The target is a DUF1806 family protein from Alicyclobacillus: MGPIQRVLADEKLQSFVGQEVYLHLETTNGAYAGNNPSGGMAVCAYIRNVKVKFSRASITGLGPYRAGMKMDGGWIYAEGLTDWEETPDGKLLFAGYDNEGRLAVSLEISKTPFRV

The starting antibody Fv, numbered sequentially along each chain, is: VH: QVQLQESGPGLVKPSETLSLTCTVSGGSVSEHFVFWGWIRQPPGKGLEWIGSITNSGRTYYNPSLKSRVTISVDTSKNQFSLKMNSMTAADTAVYYCARDGNGREGGRLLRGGNVFAYWGQGTLVTVSS VL: QSALTQPPSVSGAPGQRVAISCTGSSANSLGGKTVHWYQQLPRTAPKLLIYGNSNRPSGVPDRFSGSQSGTSASLVITGLQPEDEADYFCQSRGSNRFTKVFGTGTKVTVL

In silico complex, binder last:
Amino acid sequence: MGPIQRVLADEKLQSFVGQEVYLHLETTNGAYAGNNPSGGMAVCAYIRNVKVKFSRASITGLGPYRAGMKMDGGWIYAEGLTDWEETPDGKLLFAGYDNEGRLAVSLEISKTPFRV
Amino acid sequence: QVQLQESGPGLVKPSETLSLTCTVSGGSVSEHFVFWGWIRQPPGKGLEWIGSITNSGRTYYNPSLKSRVTISVDTSKNQFSLKMNSMTAADTAVYYCARDGNGREGGRLLRGGNVFAYWGQGTLVTVSS
Amino acid sequence: QSALTQPPSVSGAPGQRVAISCTGSSANSLGGKTVHWYQQLPRTAPKLLIYGNSNRPSGVPDRFSGSQSGTSASLVITGLQPEDEADYFCQSRGSNRFTKVFGTGTKVTVL
């Protein structure tokens, strides 16, 4: 993973528009629970290996970044993104890390199914 | 659960290159968002972080060691490795491999952060003629 | 990167309380950084004991507690047991969120 280059990441995300792709979108407690170590509820959200088709997509912001993906009848958003990479097998990965290197959010997109 | 095992020579001659391998079982070095690390401990002394690597090969090194250290990953063998050039007697230490606290475990994405949650047993490397 | 400073040793009798400090340097301040703690029993690998200043992993007794006060962090062991005789290391990030800096280590002796 390396720091997001917004323009390049936007171009790469847009290359998945108009075709069926598979998506993971997952959060950790830190992204949505805040920094409450003393007993906040442990909550997470997961979307795993969902088949989707985007009509529009973009990476916006100045860091941390936001990914927005338009579907028929709705939107998918992931915020707090700091780092990204392309895997050798063509998957597009985004991560949000806090200042302590803790993973807060992940967004993964692939033309082939993920193992769940 | 994830297990890590160091392997490599226990004896290295001065000025030569150390080469160690960490074999991962119960998990994958290809797991996204995970950092794999190397740490050393001279006998009777403290811990020193050497560096870390991601599944994509991105590396982070201790600045004091960076000029002579290379960490690599071999996804086909489920391993990651340490090479350290120009070994001296001061490099005699137990060498550990480790995994950070991020990634997935028990069906949840974890925010373990910049810690080492899983450690190998360690391997002693002695630098001697 | 300079190591974080810990006392070389502390000691206590069984049932007593001991505290271990962890402080930064001018080059490696702890201000705003999270501190983690490891226990190393004799002839074993380190084990994560406290993460995120004060959180205990599953299986760590509640007699171990951690805190952070800006420029200093502390590990406290209450009800000291013979099996707590070990080396203890603090750890923070370096200047980069993915780098690591360990403390100098503290030997706890149970009298």

Every structure and every change in binding here is computed, not measured.

## Mutant 1: VH 32

VH H32, in CDR-H1, rests against target L93 and hydrogen-bonds to E108. Does predicted binding drop with H32→F?

No, it holds about steady, and the starting design remains the baseline. Phenylalanine gives up the hydrogen bond but touches target T87 as well as L93, perhaps an even trade.

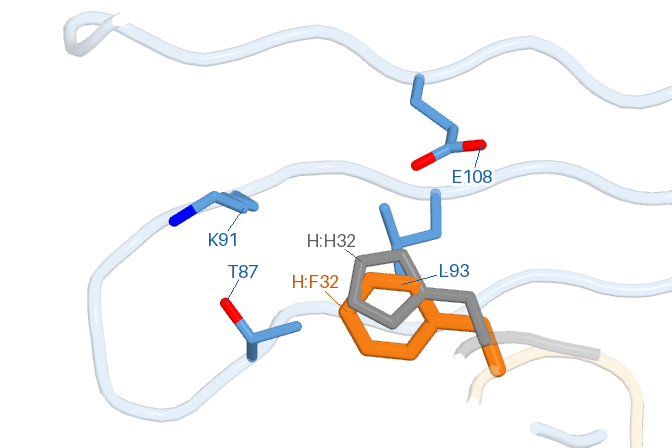
VH H32→F near target T87, L93 and E108, with the old side chain gray, the new one orange and the target blue. In every panel, a dashed line is a polar contact in that particular model; the description keeps to bonds found in a majority of the models.

## Mutant 2: VH 33 and 103, VL 98

VH F33 lies against target M1, A95, L103, S106 and E108. VH G103 grazes target L103, and VL F98 meets target Y97 and G101. Does VH F33→T/VH G103→L/VL F98→L gain or lose predicted affinity?

It loses a great deal, and no reliable pose emerges. Removing two contacting rings plausibly costs nonpolar packing, but no single edit can be blamed.

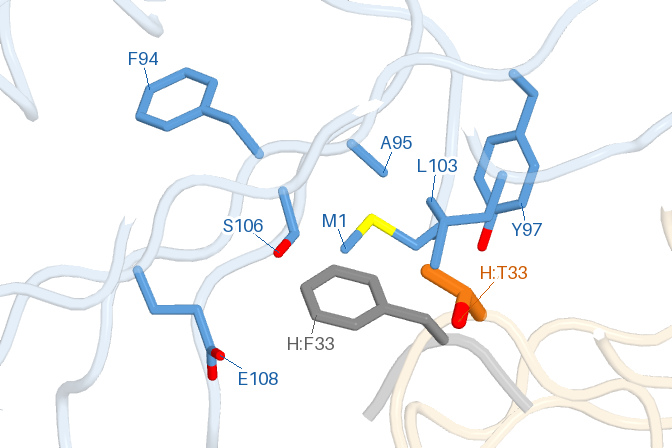
VH F33→T near target M1, A95 and L103, with the mutant laid onto the baseline's pose.

## Mutant 3: VH 33, 58 and 102

Alongside VH F33 and its broad contact, VH R58 touches target M1, while VH N102 hydrogen-bonds to the backbone of target G101 and L103. Which way does predicted binding move with VH F33→E/R58→G/N102→T?

Sharply downward, with no trustworthy pose. Glutamate may be unwelcome on a largely nonpolar patch beside target E108, although the other edits could contribute.

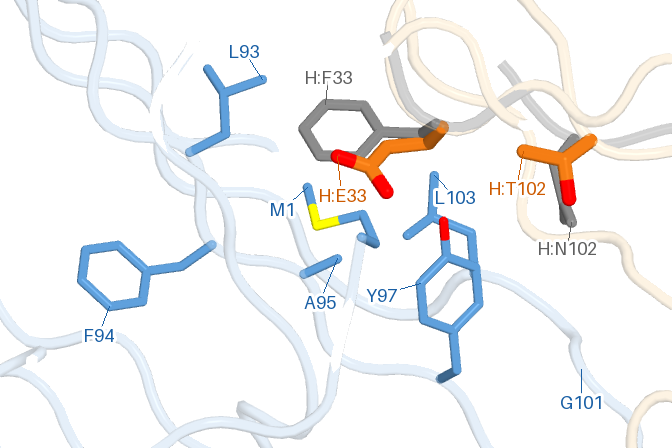
VH F33→E/N102→T near target A95, G101 and L103, with the mutant laid onto the baseline's pose.

## Mutant 4: VH 35 and 56, VL 97

VH F35 contacts target Y97, VH S56 hydrogen-bonds to target E85, and VL R97 bonds to the backbone of target Y97 and D98. Is VH F35→W/VH S56→D/VL R97→F predicted to enhance affinity, reduce it or leave it alone?

To reduce it severely, and the antibody cannot be placed with confidence. Tryptophan may crowd its site, aspartate may repel E85, and phenylalanine cannot make arginine's hydrogen bonds. Their shares cannot be separated.

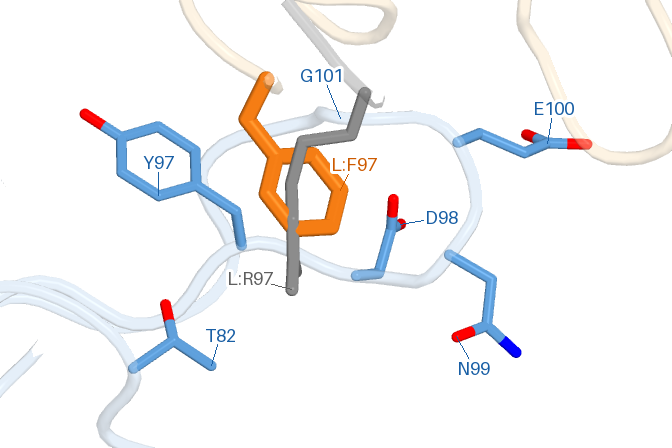
VL R97→F near target Y97, D98, N99 and G101.

## Mutant 5: VH 102

VH N102, in CDR-H3, bonds to the backbone of target G101 and L103. If N102→L were built, would it be expected to outbind the baseline?

Probably not; they would be about even. Leucine makes no lasting contact, while VL R97 gains a salt bridge to target D83. The asparagine's bonds seem dispensable, or are offset elsewhere.

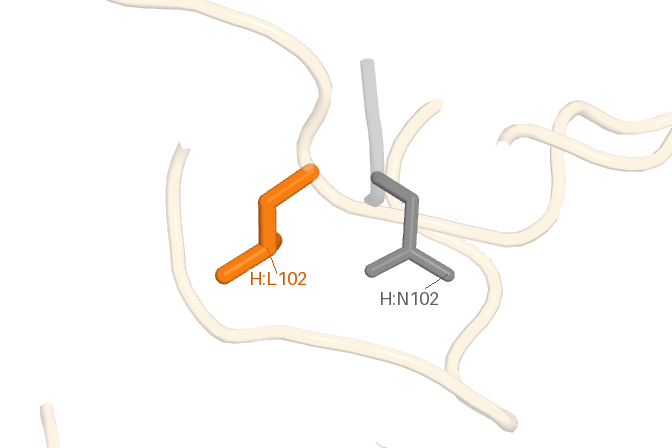
VH N102→L, with the baseline binder laid onto the new pose and no target residue close enough to draw.

## Mutant 6: VL 33

VL K33, in CDR-L1, only brushes target E100. Does predicted binding drop with K33→Y?

No, it climbs, and this mutant becomes the baseline. Tyrosine lies against target N99 and E100, probably covering this loop better than a flexible lysine does. The gain comes despite losing the salt bridge from VL R93 to E100 and the bond from VH S56 to target E85.

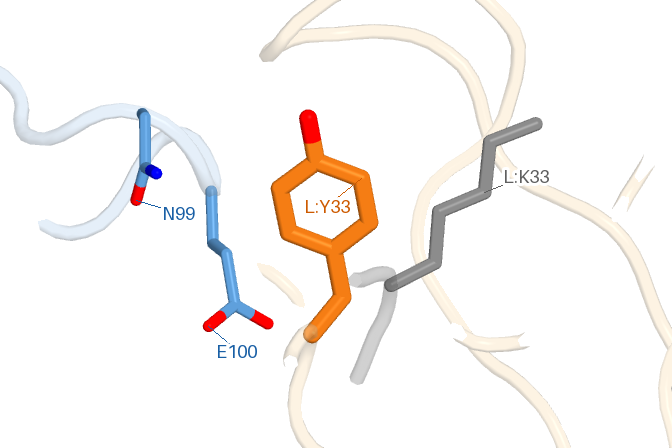
VL K33→Y beside target N99 and E100.

## Mutant 7: VH 111, VL 33 and 51

VH R111, in CDR-H3, touches target T28 to G30 and R102 to A104, forming a salt bridge with D98 but sitting near R102's like charge. VL Y33 covers target N99 and E100, and framework VL Y51 meets target Y32 and N35. Does VH R111→M/VL Y33→W/VL Y51→F gain or lose predicted affinity?

It gains, and all three edits enter the baseline. Methionine nestles against target E26, T28, Y32, L103, A104 and V105, while VH L109 and G112 gain backbone hydrogen bonds to target E26 and L103. Tryptophan keeps the loop contacts, and VL F51 only skims Y32. An uncharged chain may suit this partly nonpolar site, but the combined result cannot assign credit.

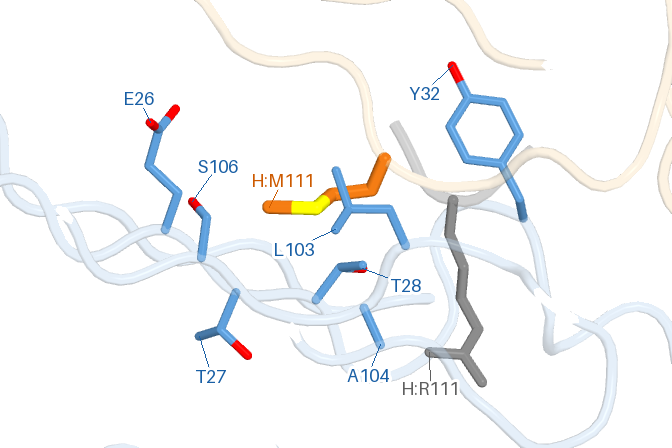
VH R111→M among target E26, T28, Y32, L103 and A104.

## Mutant 8: VH 111

VH M111 sits against target E26, T28, Y32 and the strand from L103 to V105. Which way does predicted binding move with M111→K?

Downward, so methionine stays. Lysine holds no stable contact, and the backbone bond from VH G112 to target L103 disappears. Arginine also lacked that bond, suggesting that a neutral side chain seats the loop better than a positive one.

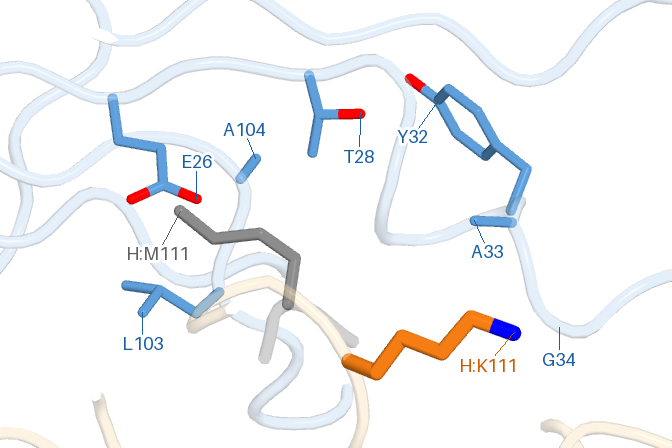
VH M111→K near target E26, T28, Y32 and L103.

## Mutant 9: VL 52

VL G52, in CDR-L2, hardly reaches target N35. Is G52→S predicted to be affinity-enhancing, affinity-reducing or neutral?

Roughly neutral, and glycine stays. Serine merely grazes target R102, and a few contacts elsewhere come and go. This position seems too peripheral for a small addition to matter.

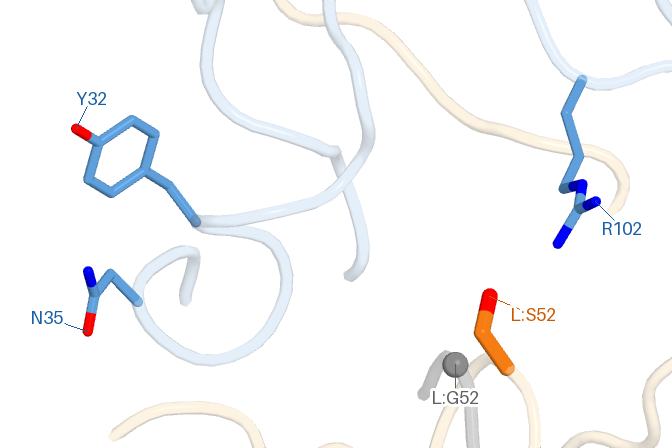
VL G52→S near target Y32, N35 and R102.

## Mutant 10: VL 98

VL F98, in CDR-L3, presses on target Y97 and G101. Would F98→P be expected to bind better than the baseline?

Probably not; it would fall far short, with no dependable pose. Proline removes the ring and constrains the backbone, and either change could unseat the loop.

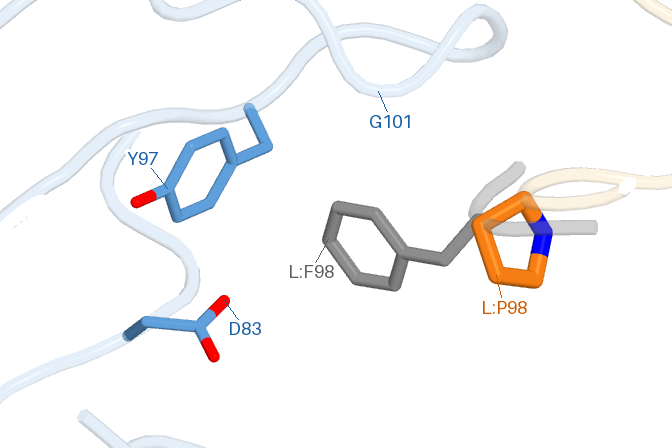
VL F98→P near target D83, Y97 and G101.

## Mutant 11: VL 34

VL T34 hydrogen-bonds to target E100 and R102, with a further bond to E100 from its backbone. Does predicted binding drop with T34→W?

Yes, steeply. Tryptophan keeps the backbone bond and leans on both residues, but the side-chain bonds vanish. Farther off, VH R104 loses its salt bridge to target E26. Bulk appears a poor substitute for a small hydroxyl between these charged groups.

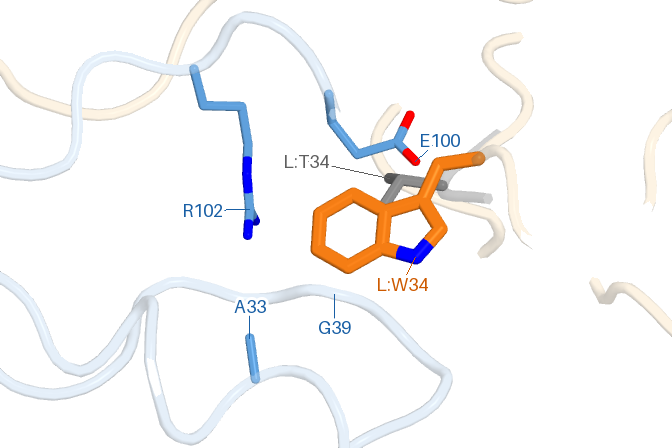
VL T34→W beside target E100 and R102.

## Mutant 12: VH 112

VH G112 pairs backbone to backbone with target L103. Does G112→Y gain or lose predicted affinity?

It loses heavily. The pose shifts and tyrosine finds no steady partner, while VH L109 and N114 lose their bonds to target E26 and E100. Such a close approach to the strand probably leaves no room for a ring.

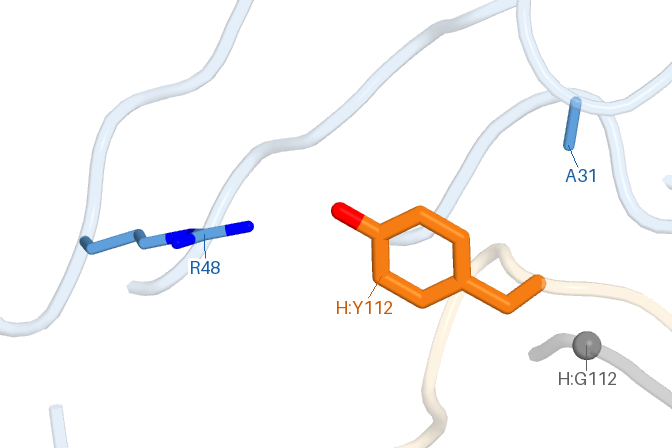
VH G112→Y near target A31 and R48, with the baseline binder laid onto the new pose.

## Mutant 13: VH 58, VL 53 and 98

VH R58 touches target P3, VL N53 touches target N35, and VL F98 meets target Y97 and G101. Which way does predicted binding move with VH R58→K/VL N53→F/VL F98→V?

Far downward, and the pose moves. Lysine scarcely reaches target M1, the new phenylalanine meets target P37, and valine has no lasting contact. Every replacement of VL F98 accompanies a large predicted loss, which points to the missing ring without clearing the other edits.

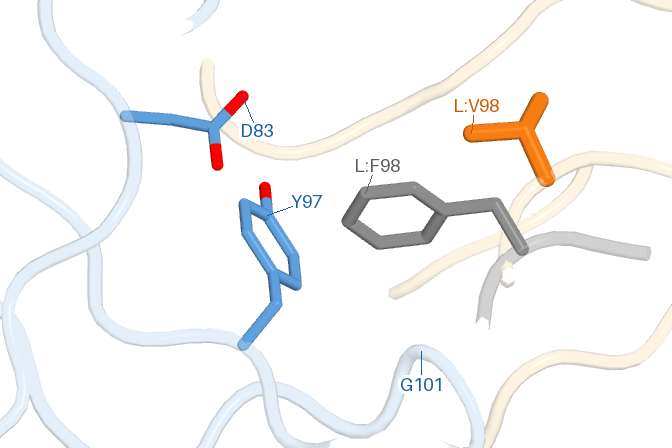
VL F98→V near target D83, Y97 and G101.

## Mutant 14: VH 35

VH F35, in CDR-H1, rests on target Y97. Is F35→N predicted to raise affinity, lower it or leave it unchanged?

To lower it greatly. Asparagine makes no consistent contact, and VL R97 loses its bond to the backbone of target D98. Aromatic packing seems important here, though the tryptophan in mutant 4 cautions that a larger ring may not serve.

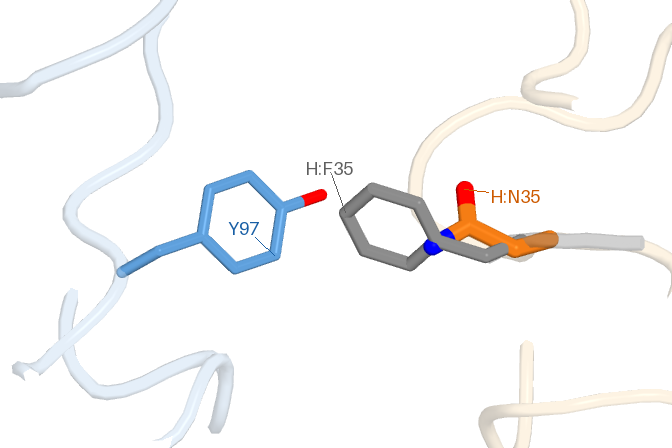
VH F35→N near target Y97.

## Mutant 15: VL 33

VL W33 covers target N99 and E100. Would W33→Y be expected to outbind the baseline?

Probably not; they would be about level, so tryptophan stays. Tyrosine here touches only E100, yet either ring seems sufficient. Mutant 7's predicted gain therefore probably comes from VH M111, VL F51 or both.

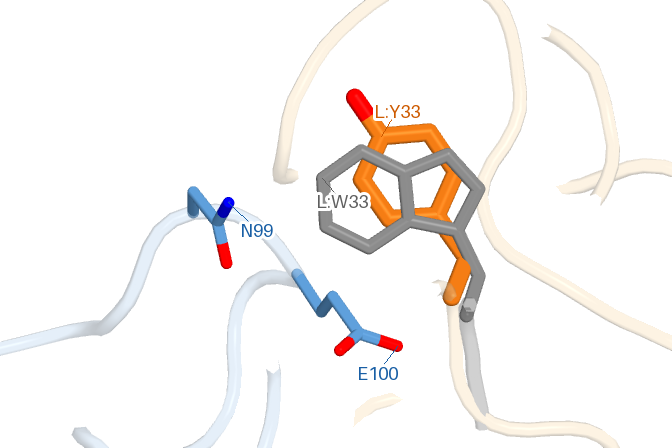
VL W33→Y beside target N99 and E100.

## What the predictions favor

The best design is mutant 7, which differs from the start by VH R111→M/VL K33→W/VL Y51→F. It is predicted to bind far better than the start, with a moderately confident interface.

Its sequence is: VH: QVQLQESGPGLVKPSETLSLTCTVSGGSVSEHFVFWGWIRQPPGKGLEWIGSITNSGRTYYNPSLKSRVTISVDTSKNQFSLKMNSMTAADTAVYYCARDGNGREGGRLLMGGNVFAYWGQGTLVTVSS VL: QSALTQPPSVSGAPGQRVAISCTGSSANSLGGWTVHWYQQLPRTAPKLLIFGNSNRPSGVPDRFSGSQSGTSASLVITGLQPEDEADYFCQSRGSNRFTKVFGTGTKVTVL

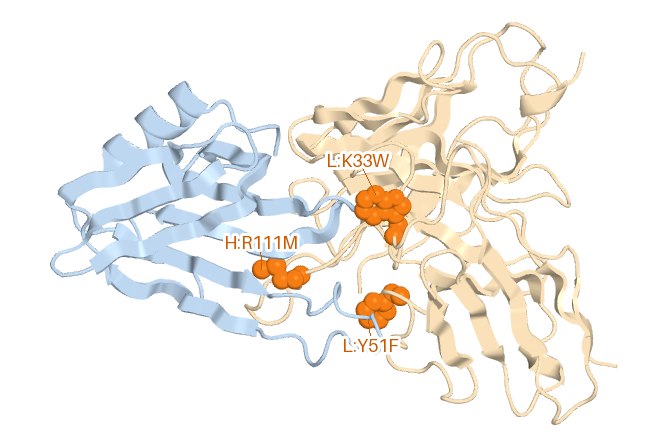
The final complex, with the target pale blue, the binder pale orange and side chains changed from the start as orange spheres.

The predictions favor phenylalanine at VH 35 and VL 98, both against target Y97. VH F33 on target A95 and L103 also looks worth keeping, though it is never changed alone. Along the target's L103 strand, they favor uncharged methionine at VH 111 and glycine at VH 112, which lets the backbones pair.

At the target's N99 to R102 loop, they favor tyrosine or tryptophan at VL 33 and a small hydrogen-bonding threonine at VL 34. VL R97's bonds to the target backbone and VH R104's salt bridges to target E26 and E108 add modelled polar contacts, although neither is tested alone.

VH 32, VH 102 and VL 52 each tolerate the one substitution tried singly. The predictions disfavor removing the rings around target Y97, placing a positive charge at VH 111, and adding bulk at VH 112 or VL 34.